A phenylalanine on one of the target's strands sat in the middle of this site, flanked by an aspartate and a cluster of nonpolar side chains. The target was a DUF4258 domain-containing protein from Planctomycetota, and the binder was a nanobody, numbered here sequentially along its chain. All structures were generated by modelling and all binding effects were predicted from them, so nothing was measured.

Target sequence: MNLHDALIDWDEPDDENSNTGHIAEHGLTPDEVESALFDGDTTFDVSDSSGRPIAFGKTVTGRFIAIVFEVLNIADPLIVRPITAYEVSEPRK

Starting nanobody: QVQLQESGGGLVQPGGSLRLSCSASGSVGSLKSMGWYRQALGKQRELVANIASNGYALYIDSVKGRFTISRDNAKNMVYLQMNSLKPEDTAVYFCNAGKNFLFNIDDEDAYWGQGTQVTVSS

Backbone model:
Amino acid sequence: MNLHDALIDWDEPDDENSNTGHIAEHGLTPDEVESALFDGDTTFDVSDSSGRPIAFGKTVTGRFIAIVFEVLNIADPLIVRPITAYEVSEPRK
Amino acid sequence: QVQLQESGGGLVQPGGSLRLSCSASGSVGSLKSMGWYRQALGKQRELVANIASNGYALYIDSVKGRFTISRDNAKNMVYLQMNSLKPEDTAVYFCNAGKNFLFNIDDEDAYWGQGTQVTVSS
């Protein structure tokens, strides 16, 4: 199983508290977030502060981002819901 | 290098229980997750449950409410308590650990145990 089979749960763009709106506040698009989630070098951890899953990856546009998300379903299909995303410094080496 | 060793598999009747254990040894400090995968005859290996170092646990839908994953970080152990077992739970169960929380099956740096057979049959 890999994330290429995943469904990404995006709210309608005009929802007042939409996750698309939250990532747009950081200058990111759903396509950029998805490209980072699906990148083969992306790492997955849990956030120390919130305890939520967090991914660190590079978008096809060359930005290194953190994606805080929740897992709505782990398999058949995998469904991931991004909560927010923002650009971060890429670790060296 | 990390070595994983499973124990606790066996033959049980439907509705029965088993507890799987996995010990990790070696260079365990970089591991972000431990978990269990299973492979039934003729099928691909699938995730069953995964647990992060902070205790955040995920389960596939077919085992939710019946299986519980837990870990003892001091002992580098992970456990899978399997209750209300069904024939469709029959599989080889593999302990797994890796540097990524969510998916280790395609990860070259993931570690796997040798597997323990669980058979649920009348």

The binder's CDR3 lay against that phenylalanine, the target's Phe44, while CDR2 covered the target's Val46, Pro53 and Val71. Each variant was compared with the template, the best design up to that point, and mutations always refer to the binder.

## Variant 1

Y56D + N100S + F103V replaced a tyrosine resting on the target's Pro53, an asparagine hydrogen-bonded to its Phe44 backbone, and a phenylalanine against its Met1 and Ile74. Predicted binding was greatly weakened relative to the template. No reliable pose emerged, though losing both aromatic rings probably stripped away useful nonpolar surface.

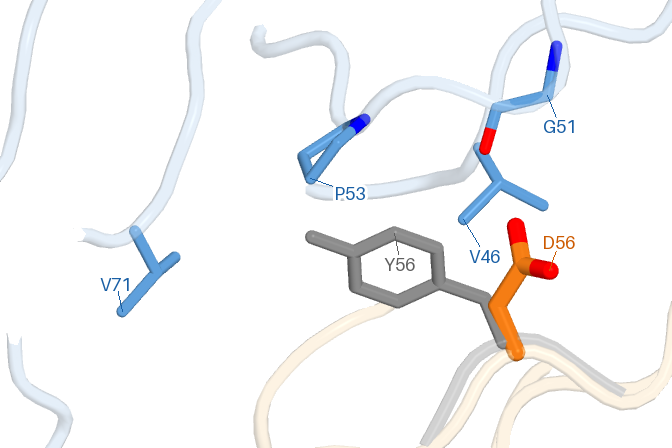
Y56D, laid onto the template's pose near the target's Val46, Pro53 and Val71, with the old side chain gray, the new one orange and target residues blue. Throughout, dashed lines are the polar contacts of just the one model drawn; a bond that most other predictions lack is treated as absent in the text.

## Variant 2

A52V + N54L altered two CDR2 residues touching the target's Val46. With these, the modelled binder held the target less firmly. Its placement was uncertain, and the bulkier branched side chains may have crowded the valine.

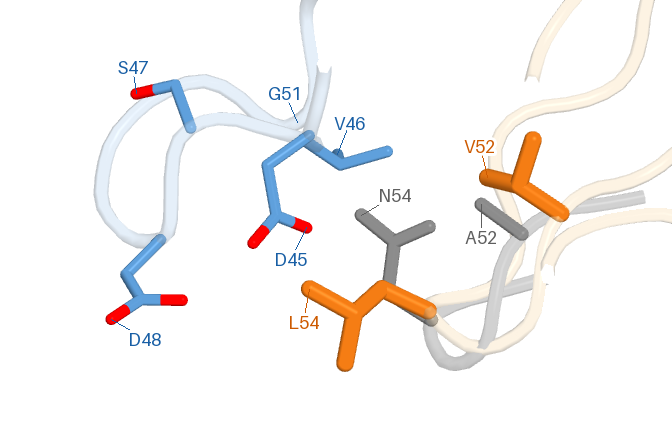
A52V + N54L beside the target's Asp45, Val46 and Gly51.

## Variant 3

Y56I + F103Y changed the rings lying on the target's Pro53 and on its Met1 and Ile74, respectively. The expected effect was much weaker binding, with no dependable pose. Isoleucine lacks the flat face that suits a proline, although the added hydroxyl at 103 could also have been responsible.

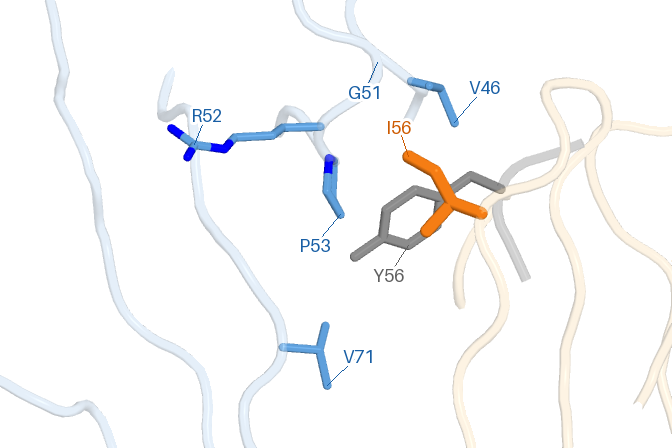
Y56I near the target's Val46, Pro53 and Val71.

## Variant 4

Y59G + L102I replaced a tyrosine grazing the target's Ile74 and a leucine against its Phe44 and Phe69. With the template as baseline, the pair lowered predicted affinity. The model could not place it confidently. Glycine may have loosened CDR2, or isoleucine's branch near the backbone may have fitted poorly.

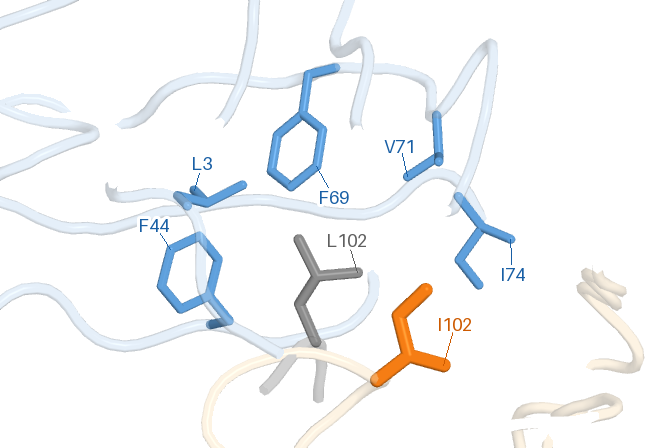
L102I among the target's Leu3, Phe44 and Phe69.

## Variant 5

K32R + N100Q lengthened a residue salt-bridged to the target's Asp45 and another hydrogen-bonded to its Phe44 backbone. Predicted binding improved, and this became the template. Both interactions survived, and the binder's Gln100 also reached the target's Thr43, while the binder's Ile60 left the target's Ile74. The extra reach may have helped, but neither mutation was tested alone.

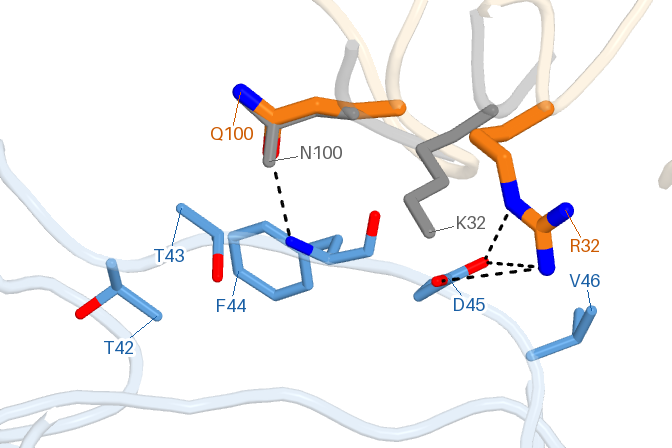
K32R + N100Q along the target's Thr43, Phe44 and Asp45.

## Variant 6

Y56I + L58V replaced the tyrosine on the target's Pro53, now also hydrogen-bonded to its Val71 backbone, and a leucine on its Val71 and Ile74. The binder was predicted to hold on far less firmly, and no convincing pose formed. Isoleucine cannot make that hydrogen bond, and valine probably fell short of the nonpolar patch.

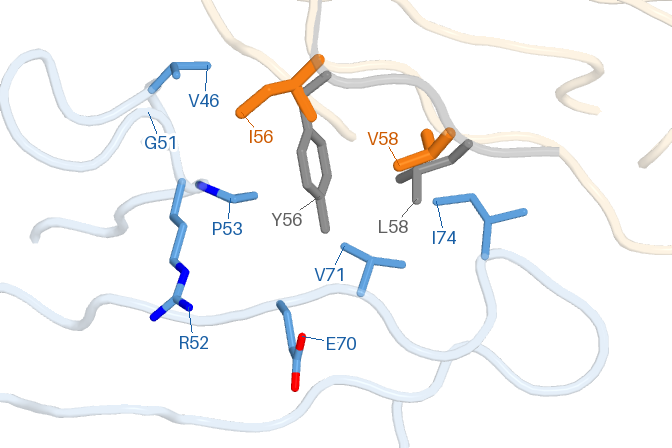
Y56I + L58V facing the target's Pro53, Val71 and Ile74.

## Variant 7

R32K + I105E restored lysine opposite the target's Asp45 and replaced an isoleucine that only brushed its Met1. The computed effect was stronger binding, and both mutations were carried forward. The binder's Lys32 kept the salt bridge, and its Glu105 hydrogen-bonded to the target's Met1 backbone, partly through its own main chain. The binder's Leu47 and Leu102 also reached the target's Ala75 and Leu3, respectively. Better anchoring of the target's N-terminus plausibly outweighed a new like-charge approach between the binder's Glu46 and the target's Asp76.

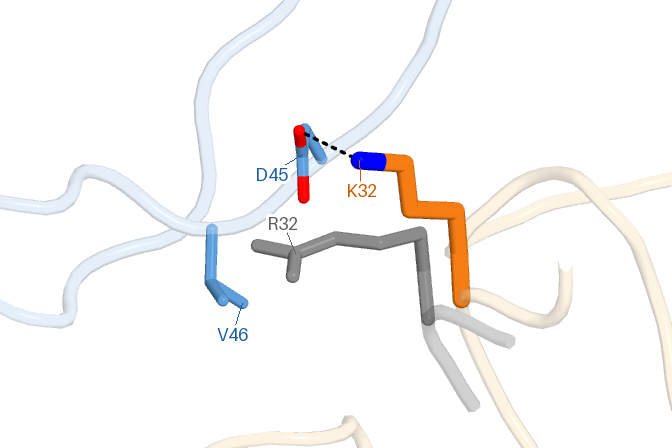
R32K beside the target's Asp45 and Val46.

## Variant 8

L58R + L102F changed one leucine on the target's Val71 and Ile74 and another among its Met1, Leu3, Phe44 and Phe69. Against the new template, predicted affinity fell sharply. Without a trustworthy pose, I could only suspect a charge on nonpolar surface, a ring too large for its space, or both.

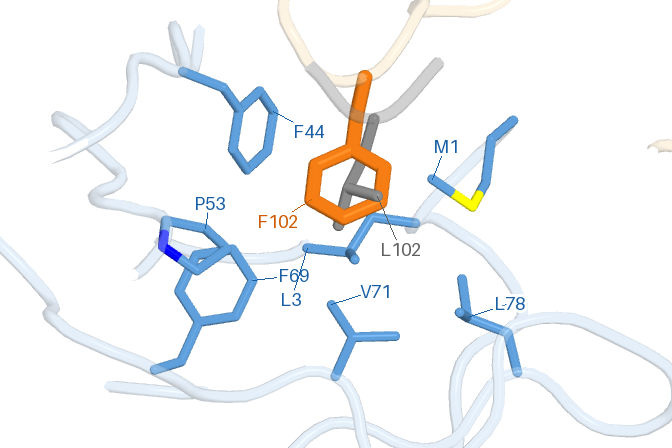
L102F among the target's Met1, Leu3, Phe44 and Phe69.

## Variant 9

F103L + N104V replaced a phenylalanine now only skimming the target's Met1 and Leu3, and an asparagine hydrogen-bonded to its Leu3 backbone and His4. Modelled binding weakened. The binder's Leu103 hardly met the target, and its Val104 lay on the target's Met1 without those hydrogen bonds, whose loss was a likely cost.

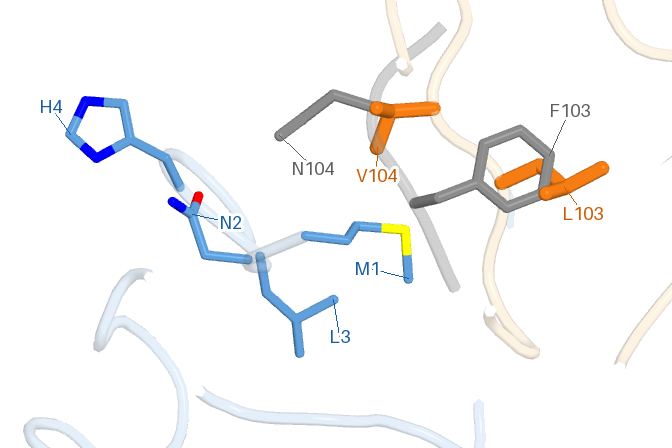
F103L + N104V beside the target's Met1, Leu3 and His4.

## Variant 10

F101L + F103M changed that same peripheral ring and the phenylalanine spanning the target's Phe44, Asp45, Val46 and Pro53. The modelled binder held the target much less firmly. Its Leu101 kept the same partners and a backbone hydrogen bond to the target's Phe44, while its Met103 remained marginal. The binder did lose contact with the target's Ala75 and a hydrogen bond to its His4, but the contacts hardly explained so large a drop.

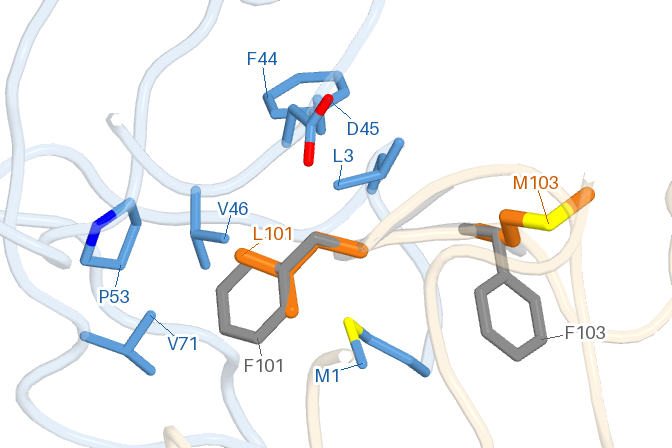
F101L + F103M near the target's Met1, Phe44, Val46 and Pro53.

## Variant 11

Q100G + F101D replaced both residues hydrogen-bonded to the target's Phe44 backbone, which also covered its Thr43 through Val46 and Pro53. The predicted effect was far weaker binding, with no settled pose. Glycine offered no side chain to bond with, and aspartate presumably suited neither the nonpolar surface nor the target's nearby Asp45.

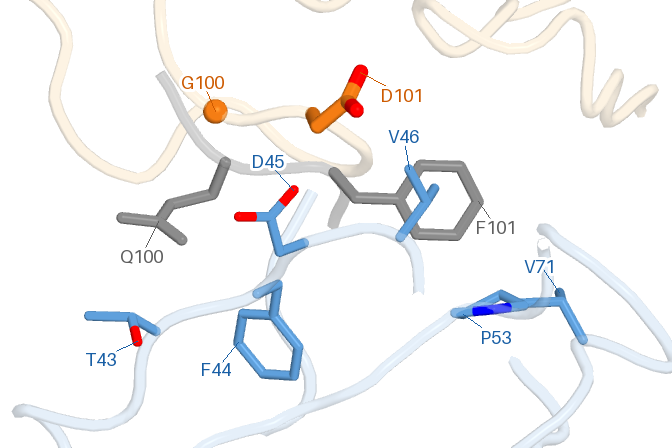
Q100G + F101D along the target's Thr43, Phe44, Asp45 and Val46.

## Variant 12

S53R + Q100N + A110V changed a serine and an alanine with no steady target contact, and the glutamine on the target's Thr43 and Phe44. Together they raised predicted affinity greatly and formed the next template. The binder's Arg53 made salt bridges with the target's Asp45 and Asp48 and hydrogen-bonded to its Val46 backbone. The binder's Asn100 kept the bond to the target's Phe44, Val110 stayed clear, and Leu102 and Asn104 gained contacts with the target's Leu78 and His4, respectively. Arginine meeting an acidic patch was the likeliest cause, though it was not isolated.

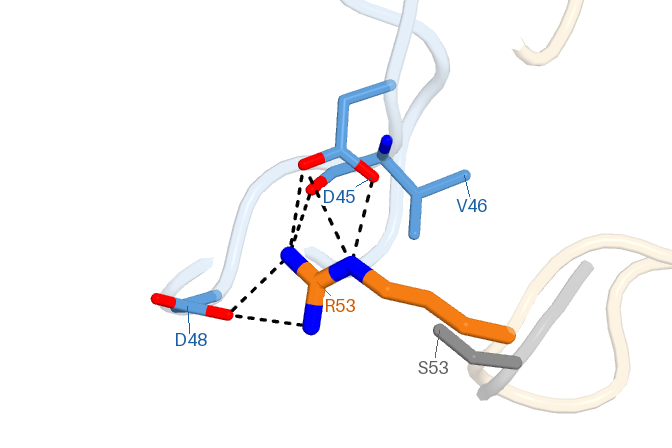
S53R beside the target's Asp45, Val46 and Asp48.

## Variant 13

R53Q + N54R replaced that arginine and an asparagine touching the target's Val46 and hydrogen-bonded to its Gly51 backbone. Predicted binding was greatly weakened, and the pose was unreliable. Net charge was unchanged, which suggested that the charge's exact position, or the asparagine's fit, mattered.

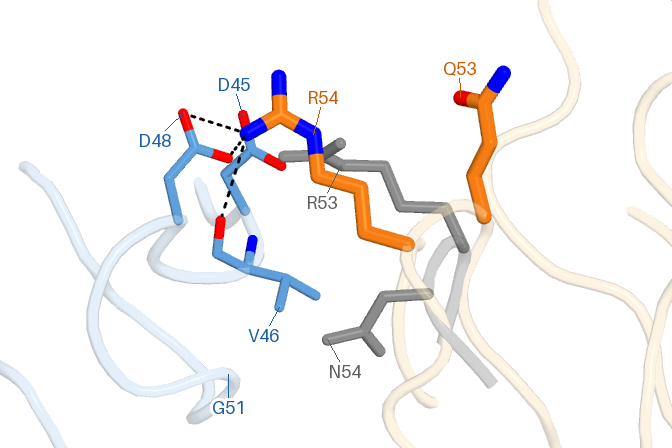
R53Q + N54R near the target's Asp45, Asp48 and Gly51.

## Variant 14

F101I + E105N changed the ring on the target's Phe44, Asp45 and Pro53 and the glutamate holding its Met1 and Asn2. The binder was expected to hold on far less firmly. Its Ile101 still covered the strand but lost the backbone hydrogen bond to the target's Phe44, and its Asn105 made no lasting contact. New hydrogen bonds elsewhere apparently could not replace these anchors.

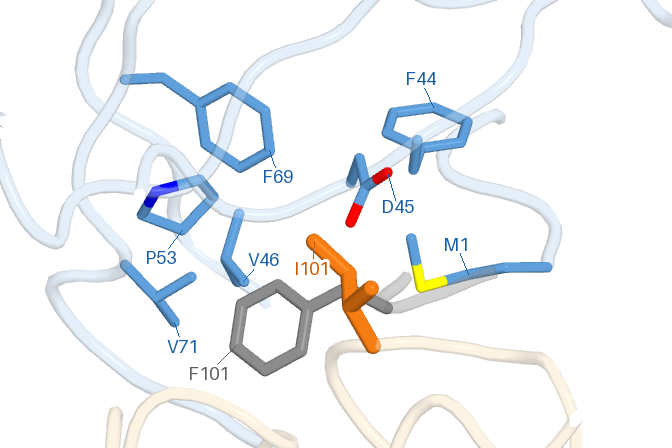
F101I against the target's Phe44, Asp45, Val46 and Pro53.

## Variant 15

Y59K + L102P replaced the tyrosine grazing the target's Ile74 and the leucine among its Met1, Leu3, Phe44, Phe69 and Leu78. The computed effect was weaker binding. The binder's Lys59 stayed marginal, and its Pro102 reached only the target's Met1 and Phe69, probably leaving the hydrophobic cluster underfilled.

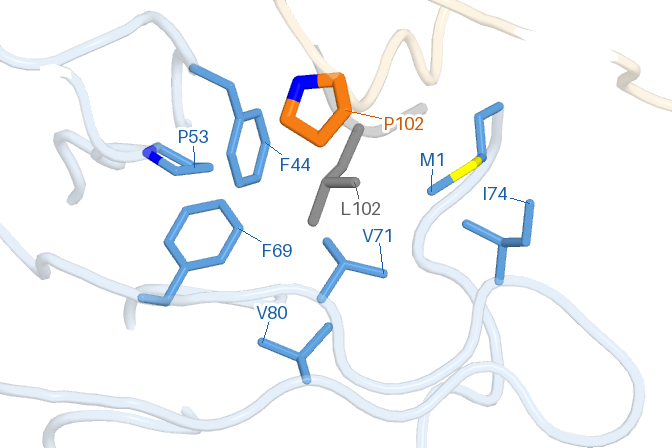
L102P near the target's Met1, Phe44 and Phe69.

## Variant 16

L58E + F103G + E105S altered the leucine on the target's Val71 and Ile74, a phenylalanine now on its Met1 and backbone-paired with its Leu3, and the glutamate on its Met1 and Asn2. Predicted affinity fell far below the template's. No credible pose remained, perhaps because a charge met nonpolar surface while CDR3 lost its grip on the target's N-terminus.

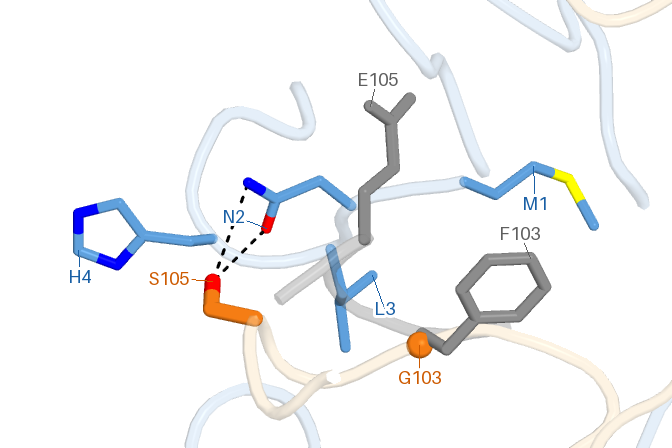
F103G + E105S beside the target's Met1, Asn2 and Leu3.

## Variant 17

L58Y + L102W + N104F placed aromatic rings where the binder had touched the target's Val71 and Ile74, its cluster around Phe44, and its Leu3 and His4. Modelled binding was much weakened, without a confident placement. The rings probably overfilled these spaces, and phenylalanine could not reproduce asparagine's side-chain hydrogen bonds.

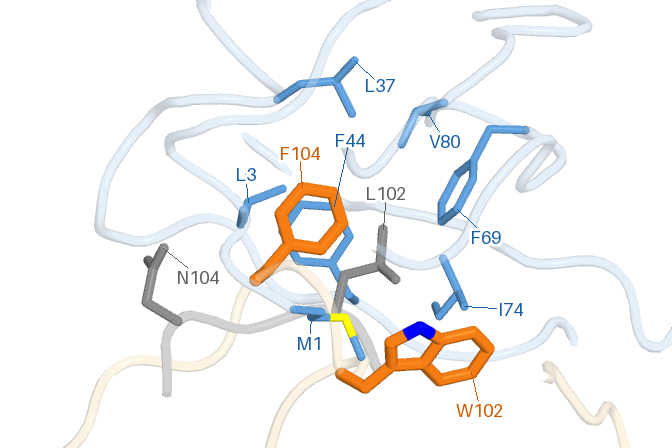
L102W + N104F, laid onto the template's pose near the target's Met1, Leu3, Phe44 and Phe69.

## The resulting design

The best design was variant 12, which differed from the start by S53R + I105E + A110V, positions 32 and 100 having reverted. It was predicted to bind far better than the start, with a confidently modelled interface.

Final nanobody: QVQLQESGGGLVQPGGSLRLSCSASGSVGSLKSMGWYRQALGKQRELVANIARNGYALYIDSVKGRFTISRDNAKNMVYLQMNSLKPEDTAVYFCNAGKNFLFNEDDEDVYWGQGTQVTVSS

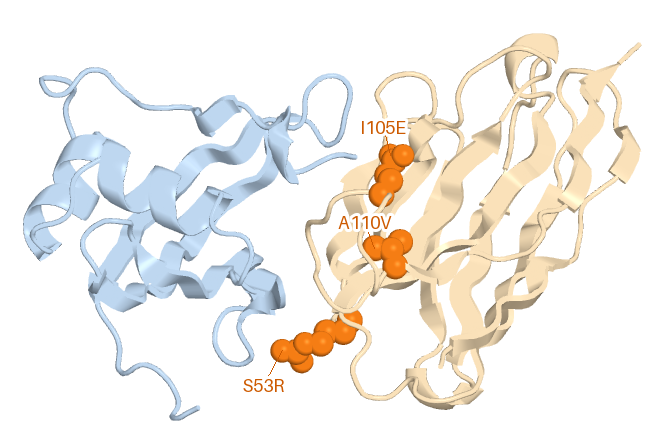
The whole final complex, with the target pale blue, the binder pale orange and side chains differing from the start as orange spheres.

## What this target wants

The predictions favored positive charge facing the target's Asp45 and Asp48, supplied by arginine at binder position 53 and lysine or arginine at 32. Along the target's Phe44 strand they favored an amide side chain at 100 and phenylalanine at 101, with tyrosine at 56 over the target's Pro53. Leucines at 58 and 102 suited the nonpolar surfaces around the target's Val71 and Phe69. The target's N-terminal residues were best held by the binder's Phe103, Asn104 and Glu105, largely through hydrogen bonds to the target's backbone.

Because mutations always came in groups, these preferences remain inferences. The predictions argued against replacing the rings at 56, 101 and 103, putting charge on the nonpolar patches, resizing the two leucines, adding bulk at 52 and 54, and trading the polar side chains at 104 and 105 for ones that cannot keep their hydrogen bonds.